Interviewer: The site offers exposed strand edges and greasy side chains, with charges scattered around them, so a partner has to satisfy backbone hydrogen bonds and cover hydrophobic surface at once. The target is avian interleukin-22 receptor subunit alpha-2, isoform X2: MRRIMLSFLCLLMHLLQVETTSLLVLENQDLQDSIKPQKVEFHSLNFNTTLHWQPGWAREARDALYFVQYKVYGQSTWQNKDDCWGIPSRVCDLTHETSDIQEPYYGRVRATLAGVYSSWSLSCRFTPWRETMVGPPMVTVVHSNKSIIVKLQAPQSPYKRKRGSKITMTNYYDLLYQVFIINNLLDER

The starting 65-residue minibinder is: MPYRVIVHARRAEPGDRSVLPDDARIVFESRDGVPILFDLGDRDEYIATVRLSPGAEARLLRAAR

Predicted complex (target, then binder):
Amino acid sequence: MRRIMLSFLCLLMHLLQVETTSLLVLENQDLQDSIKPQKVEFHSLNFNTTLHWQPGWAREARDALYFVQYKVYGQSTWQNKDDCWGIPSRVCDLTHETSDIQEPYYGRVRATLAGVYSSWSLSCRFTPWRETMVGPPMVTVVHSNKSIIVKLQAPQSPYKRKRGSKITMTNYYDLLYQVFIINNLLDER
Amino acid sequence: MPYRVIVHARRAEPGDRSVLPDDARIVFESRDGVPILFDLGDRDEYIATVRLSPGAEARLLRAAR
Repeated sequence: MRRIMLSFLCLLMHLLQVETTSLLVLENQDLQDSIKPQKVEFHSLNFNTTLHWQPGWAREARDALYFVQYKVYGQSTWQNKDDCWGIPSRVCDLTHETSDIQEPYYGRVRATLAGVYSSWSLSCRFTPWRETMVGPPMVTVVHSNKSIIVKLQAPQSPYKRKRGSKITMTNYYDLLYQVFIINNLLDER
Repeated sequence: MPYRVIVHARRAEPGDRSVLPDDARIVFESRDGVPILFDLGDRDEYIATVRLSPGAEARLLRAAR
């Protein structure tokens, strides 16, 4: 009787420790999941490429710090973006790292809060040549008597020729400009 | 200024082409721009479409000289 009671208490104590350990693991997993960055995606304009994300779903995730890695598709090793290592903002400039514009890239982001680290959130594959947007040209307007001159200058990429001049977007693509001139006097009725 | 100027830019697609009305012309081209002259009259709006490629741009520059 007494030995059966002691064995049962020992079993109960072990069951309580296992349950407590399971609850702590679940609590840490919940925190890791709650701060995990969401909607990790590339945005690219004239080959100026940034990685964007949203905070985790928990309210406190807005106070998290973020870490960014990138790689070319097919590489086994992720590269750290040093300028985006432990940052409070939710954007990272990868313009220089994506300068091989025909290569497909991945980015990934993890968060930390209160000593806990999320898993990595992965972007879709991004190929700058296929996916960059072309922005509007620079427009200069000169009036003269009954005429107007509209000068259109193609936007520049962030990349340079060997001699240091920037490469314009017309060197990568055929561009289509559409110019509208609207009479303001008719808008004042 | 009595006129408002709006410019859209995109990558050209197959079948896109330059369309200049009679009251607009390209005056000259340089590496860093395309000047379009509009002769202003009584119209409510003027529309010009210009397709540029690296080869076409270089050819226009030589023709203007």

How does it engage?

Designer: Its strands pair with the target's, backbone to backbone. Every structure and outcome here is computed, with nothing measured in a lab.

Interviewer: The first round makes the binder substitutions S18->A, L40->P and I47->V. Worth it?

Designer: Probably not; binding is predicted to fall. Proline has no amide hydrogen, and position 40 loses its backbone bond to target K146. P40 ends up by target Y177, while V47 moves from target F180 to K151, suggesting a rearranged pose. A18 only grazes target L176.

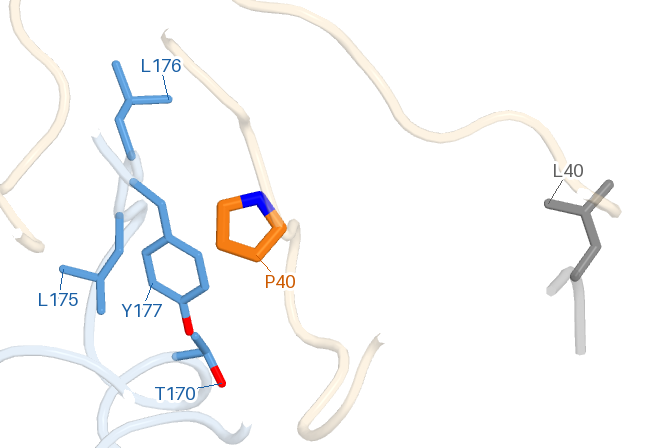
L40->P near target L175 and Y177, old binder overlaid on the new pose, with the old side chain gray, the new orange and target residues blue. In every panel, a dashed line is a polar contact in that particular model; the text follows the consensus of the predictions, so the two can differ.

Interviewer: Would you expect V7->F with L37->Q to bind less well than the incumbent, still the starting design?

Designer: Yes, much weaker binding is predicted. F7 keeps valine's neighbours, target P137, V139, L152 and V179, but binder V5 loses target V150, so the ring may crowd the area. Q37 also puts a polar group against target I149.

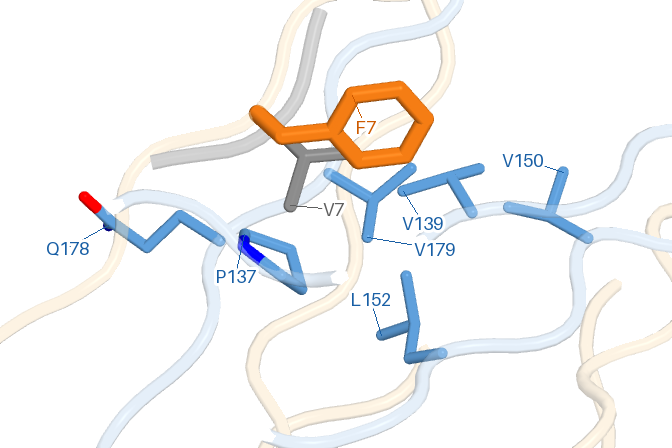
V7->F among target P137, V139, L152 and V179.

Interviewer: Your verdict on D16->Y with E45->D: tighter, looser or the same?

Designer: Far looser, by prediction. D16 lay against target L176 and E45 against target I182. The variant cannot be placed reliably, so contacts cannot say which substitution matters.

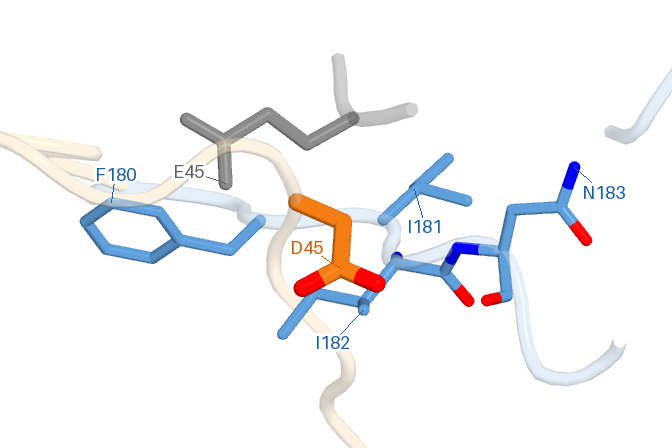
E45->D near target I182, overlaid on the earlier pose.

Interviewer: What do A12->F and F38->Q do to the interaction?

Designer: They loosen it greatly in the model, leaving no trustworthy pose. A12 sat against target D174 and L175. F38 covered target I148, V150, V179 and I181, a greasy patch that probably suits glutamine poorly.

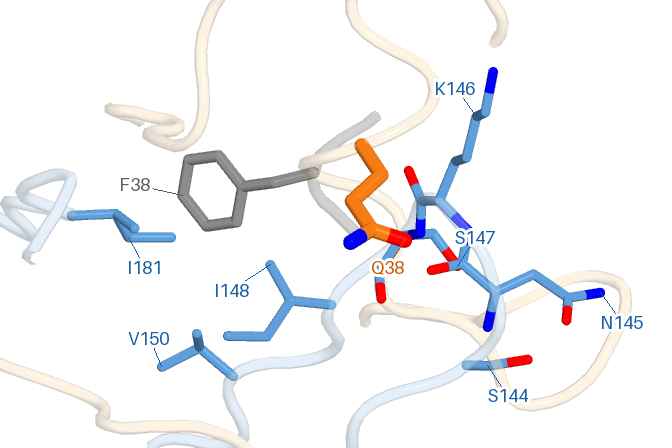
F38->Q near target I148, V150 and I181, overlaid on the earlier pose.

Interviewer: Can V5->L, H8->Y and S53->K out-bind the incumbent?

Designer: No, the prediction falls far short. L5 trades target V141 for I181, Y8 keeps histidine's contacts, and K53 rests against target D174. These modest shifts don't explain so large a drop.

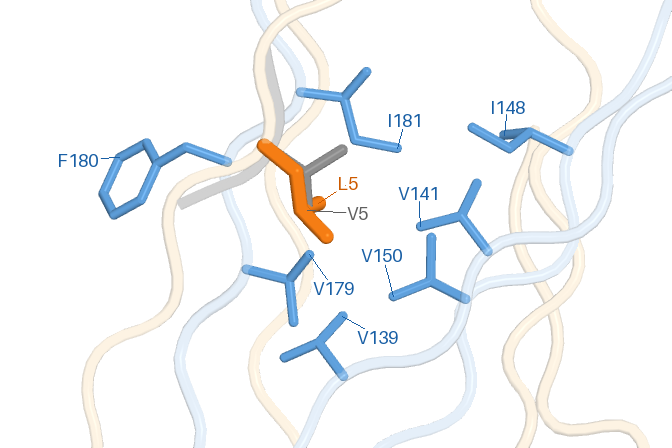
V5->L near target V141, V150 and I181.

Interviewer: How does a variant with H8->F, G33->E and I47->R compare?

Designer: It is predicted to bind more tightly and becomes the incumbent. E33 forms a salt bridge with target K151, which glycine hardly reached. F8 and R47 both lie against target F180, as their predecessors did, perhaps covering its ring better. Binder R31 also gains a hydrogen bond to target T170. No single substitution can claim the gain.

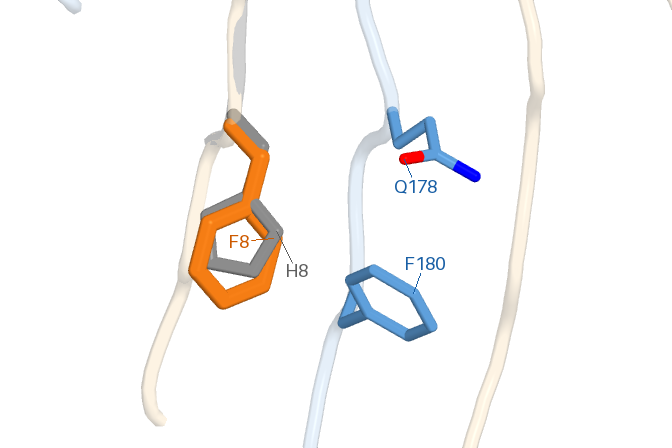
H8->F beside target Q178 and F180.

Interviewer: Are V7->L, A9->W and F38->H worth making?

Designer: Probably not; a steep fall in binding is predicted. W9 reaches beyond target Y177 to hydrogen-bond with the backbone of V134 and G135. But L7 loses target V139 and V179, and H38 loses target V150 and V179. The new bonds apparently cannot offset poorer hydrophobic cover.

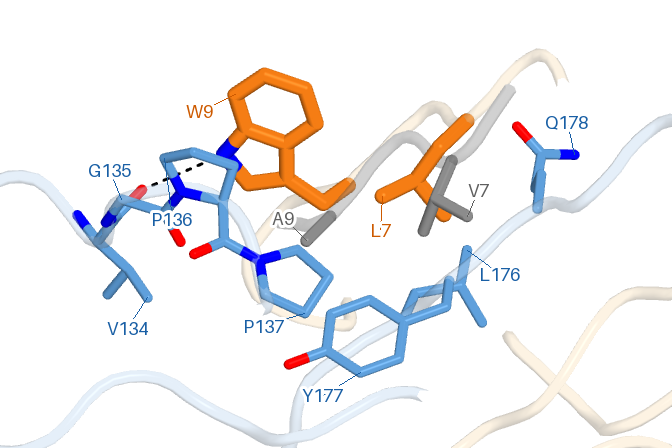
A9->W and V7->L near target V134, G135, P137 and Y177.

Interviewer: Is the variant with G41->R, Y46->F and L61->Y predicted to bind less well than the incumbent?

Designer: Yes, weaker binding is predicted. F46 holds target I181 as tyrosine did, and neither R41 nor Y61 settles on the target. Binder F38 loses target V179, but the contacts give no clear cause.

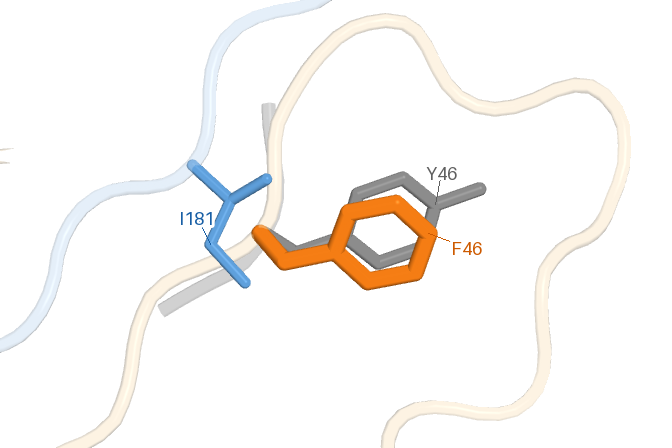
Y46->F beside target I181.

Interviewer: Tighter, looser or the same with V7->Y and D44->N?

Designer: Looser, the model says. N44 keeps the backbone bond to target N183 and adds contact with L186, but Y7 loses target L152 and V179. Every larger residue tried at 7 accompanies a drop, suggesting a valine-sized space, though none is tested alone.

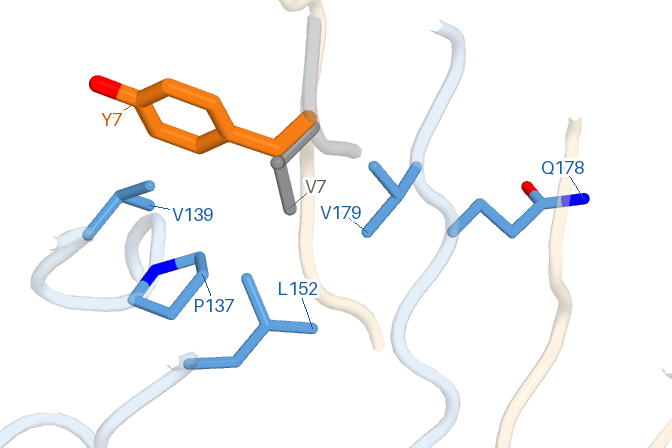
V7->Y near target P137, V139, L152 and V179.

Interviewer: Say what R10->W, I36->S and P54->E do.

Designer: They are predicted to loosen the interaction severely, and no dependable pose emerges. R10 and I36 made backbone bonds to target L176 and V150 respectively, and P54 touched target D174. Serine favors strands less than isoleucine, and glutamate could repel that aspartate, but both ideas are conjecture.

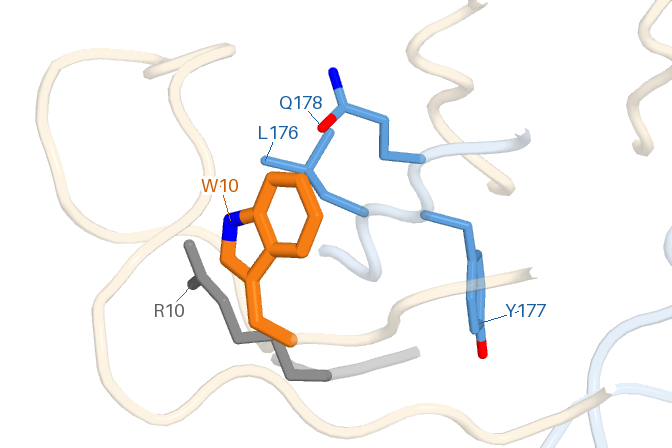
R10->W beside target L176, Y177 and Q178.

Interviewer: Can R10->K, E33->D and E57->K beat the incumbent?

Designer: No, they roughly tie in the prediction. K10 preserves arginine's hold on target L176, and K57 drifts clear of target N171. The shorter D33 loses the salt bridge to target K151, so that bridge looks dispensable.

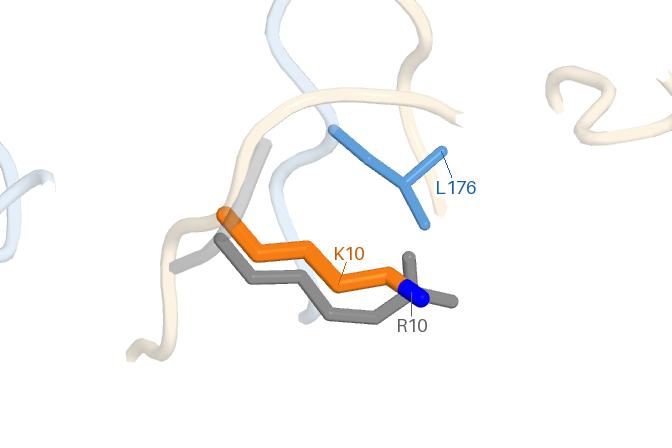
R10->K beside target L176.

Interviewer: Describe how R31->Y with F38->L compares.

Designer: Its modelled binding is weaker. Y31 removes a like-charge pairing with target R161 but gives up hydrogen bonds to target T170 and N171. L38 keeps target I181 while losing V150 and V179, so being hydrophobic may not suffice there without phenylalanine's reach.

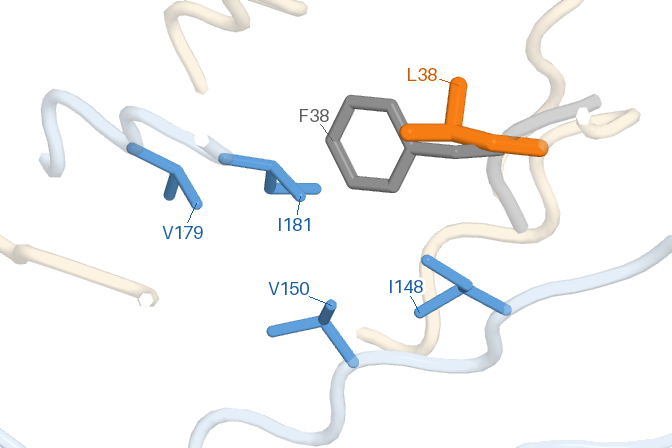
F38->L near target I148, V150, V179 and I181.

Interviewer: Is P35->V with L52->N worth it?

Designer: Probably, yes. A gain in binding is predicted, and this becomes the incumbent. The contacts don't show why: V35 still meets target K151, and N52 keeps the backbone bond to target L175 and the contact with Y177. Valine suits strands better than proline and might steady the pairing, though its effect isn't isolated.

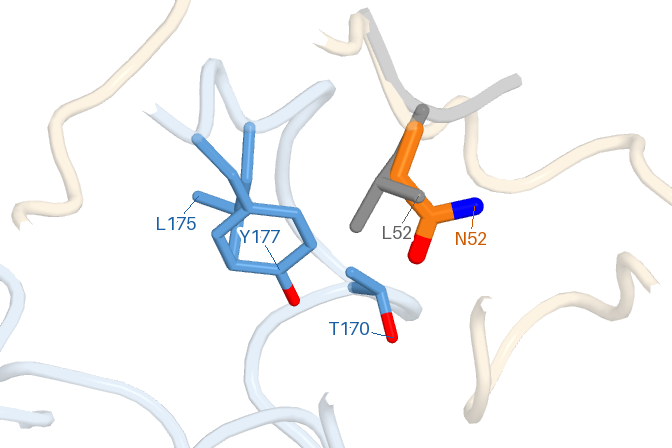
L52->N near target T170, L175 and Y177.

Interviewer: Would you expect a variant with R11->E, D32->L and L40->I to bind less well?

Designer: Yes, weaker binding is expected. R11 hydrogen-bonded to the backbone of target W129 and R130; glutamate cannot donate such bonds and retains only target Y173. L32 forfeits a hydrogen bond to target T168, while I40 keeps leucine's contacts. The polar losses are the likelier cause.

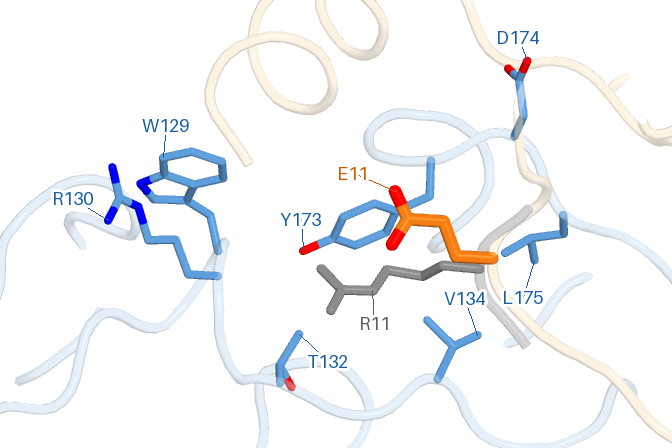
R11->E near target W129, R130, V134 and Y173.

Interviewer: Your verdict on Y3->L with D16->N?

Designer: About the same, as computed, so the incumbent stays. L3 loses target I181 but keeps H143, I148 and N183, and N16 still touches target L176. Binder R4 loses its salt bridge to target D187 at no evident cost.

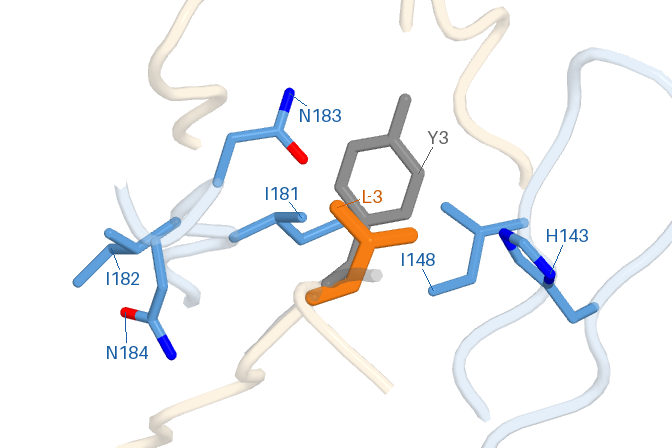
Y3->L near target H143, I148, I181 and N183.

Interviewer: What do A12->W, R17->F and T49->E do?

Designer: Nothing notable; the predicted interaction holds. W12 keeps alanine's contacts and adds target L176, which binder D16 and position 49 relinquish. E49 meets target Q178 instead, and F17 finds no lasting partner. With bulk tolerated at 12, the earlier A12->F and F38->Q collapse more likely reflects the glutamine.

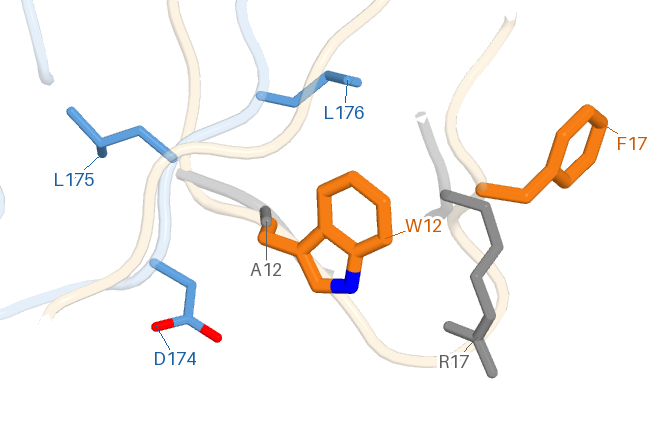
A12->W and R17->F with target D174, L175 and L176.

Interviewer: Can L40->V, E45->D and V50->M out-bind the incumbent?

Designer: No, a near tie is predicted. V40 and M50 keep their backbone bonds to target K146 and Y177, while D45 now only brushes target I182. Its tolerance here casts suspicion on D16->Y in the earlier pair, though the background differs.

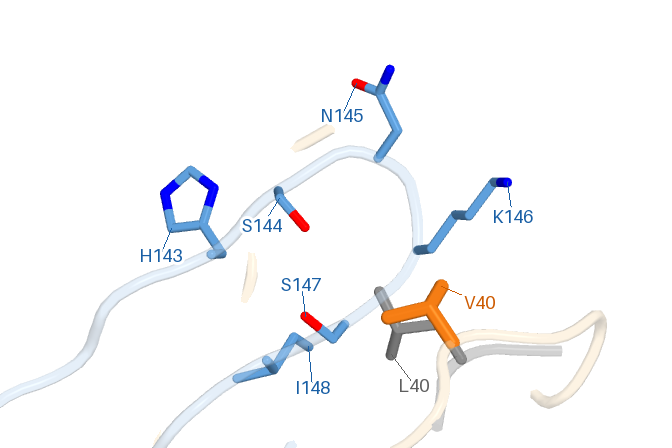
L40->V beside target K146, S147 and I148.

Interviewer: Which design comes out best overall?

Designer: The one carrying H8->F, G33->E, I47->R, P35->V and L52->N. It has a confidently modelled interface and far better predicted binding than the start. Its sequence is: MPYRVIVFARRAEPGDRSVLPDDARIVFESRDEVVILFDLGDRDEYRATVRNSPGAEARLLRAAR

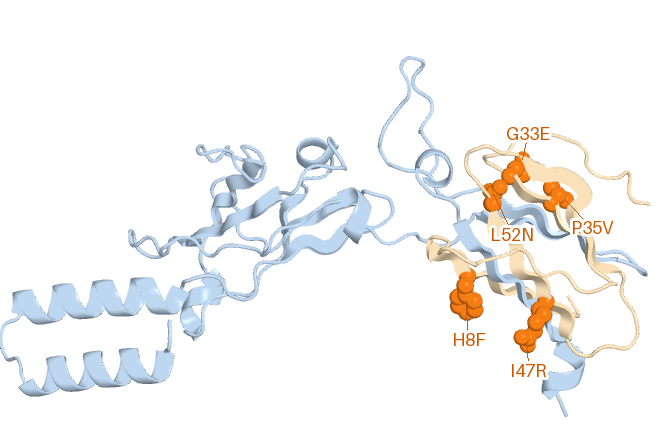
The final complex, target pale blue and binder pale orange, with side chains that differ from the start as orange spheres.

Interviewer: So what does this target want from a binder?

Designer: The predictions favor continuous strand pairing: binder residues 4 to 12 and 44 to 52 along the target strand around Y177 to I182, and 32 to 40 along target K146 to A154. They favor valine at 5 and 7 and phenylalanine at 38 over the hydrophobic patch around target V150 and V179. They also favor R11 donating hydrogen bonds to the target backbone, and polar R31 and D32 near target T168 to N171. The best design has F8 and R47 against target F180, with E33, V35 and N52, though these are supported only in groups.

Binder positions 3, 12, 45 and 50 look more forgiving, as does 40 among aliphatic residues. With the caution that substitutions always come in combination, the predictions argue against extra bulk at 7, smaller or polar residues at 38, an acid at 11 and proline at 40.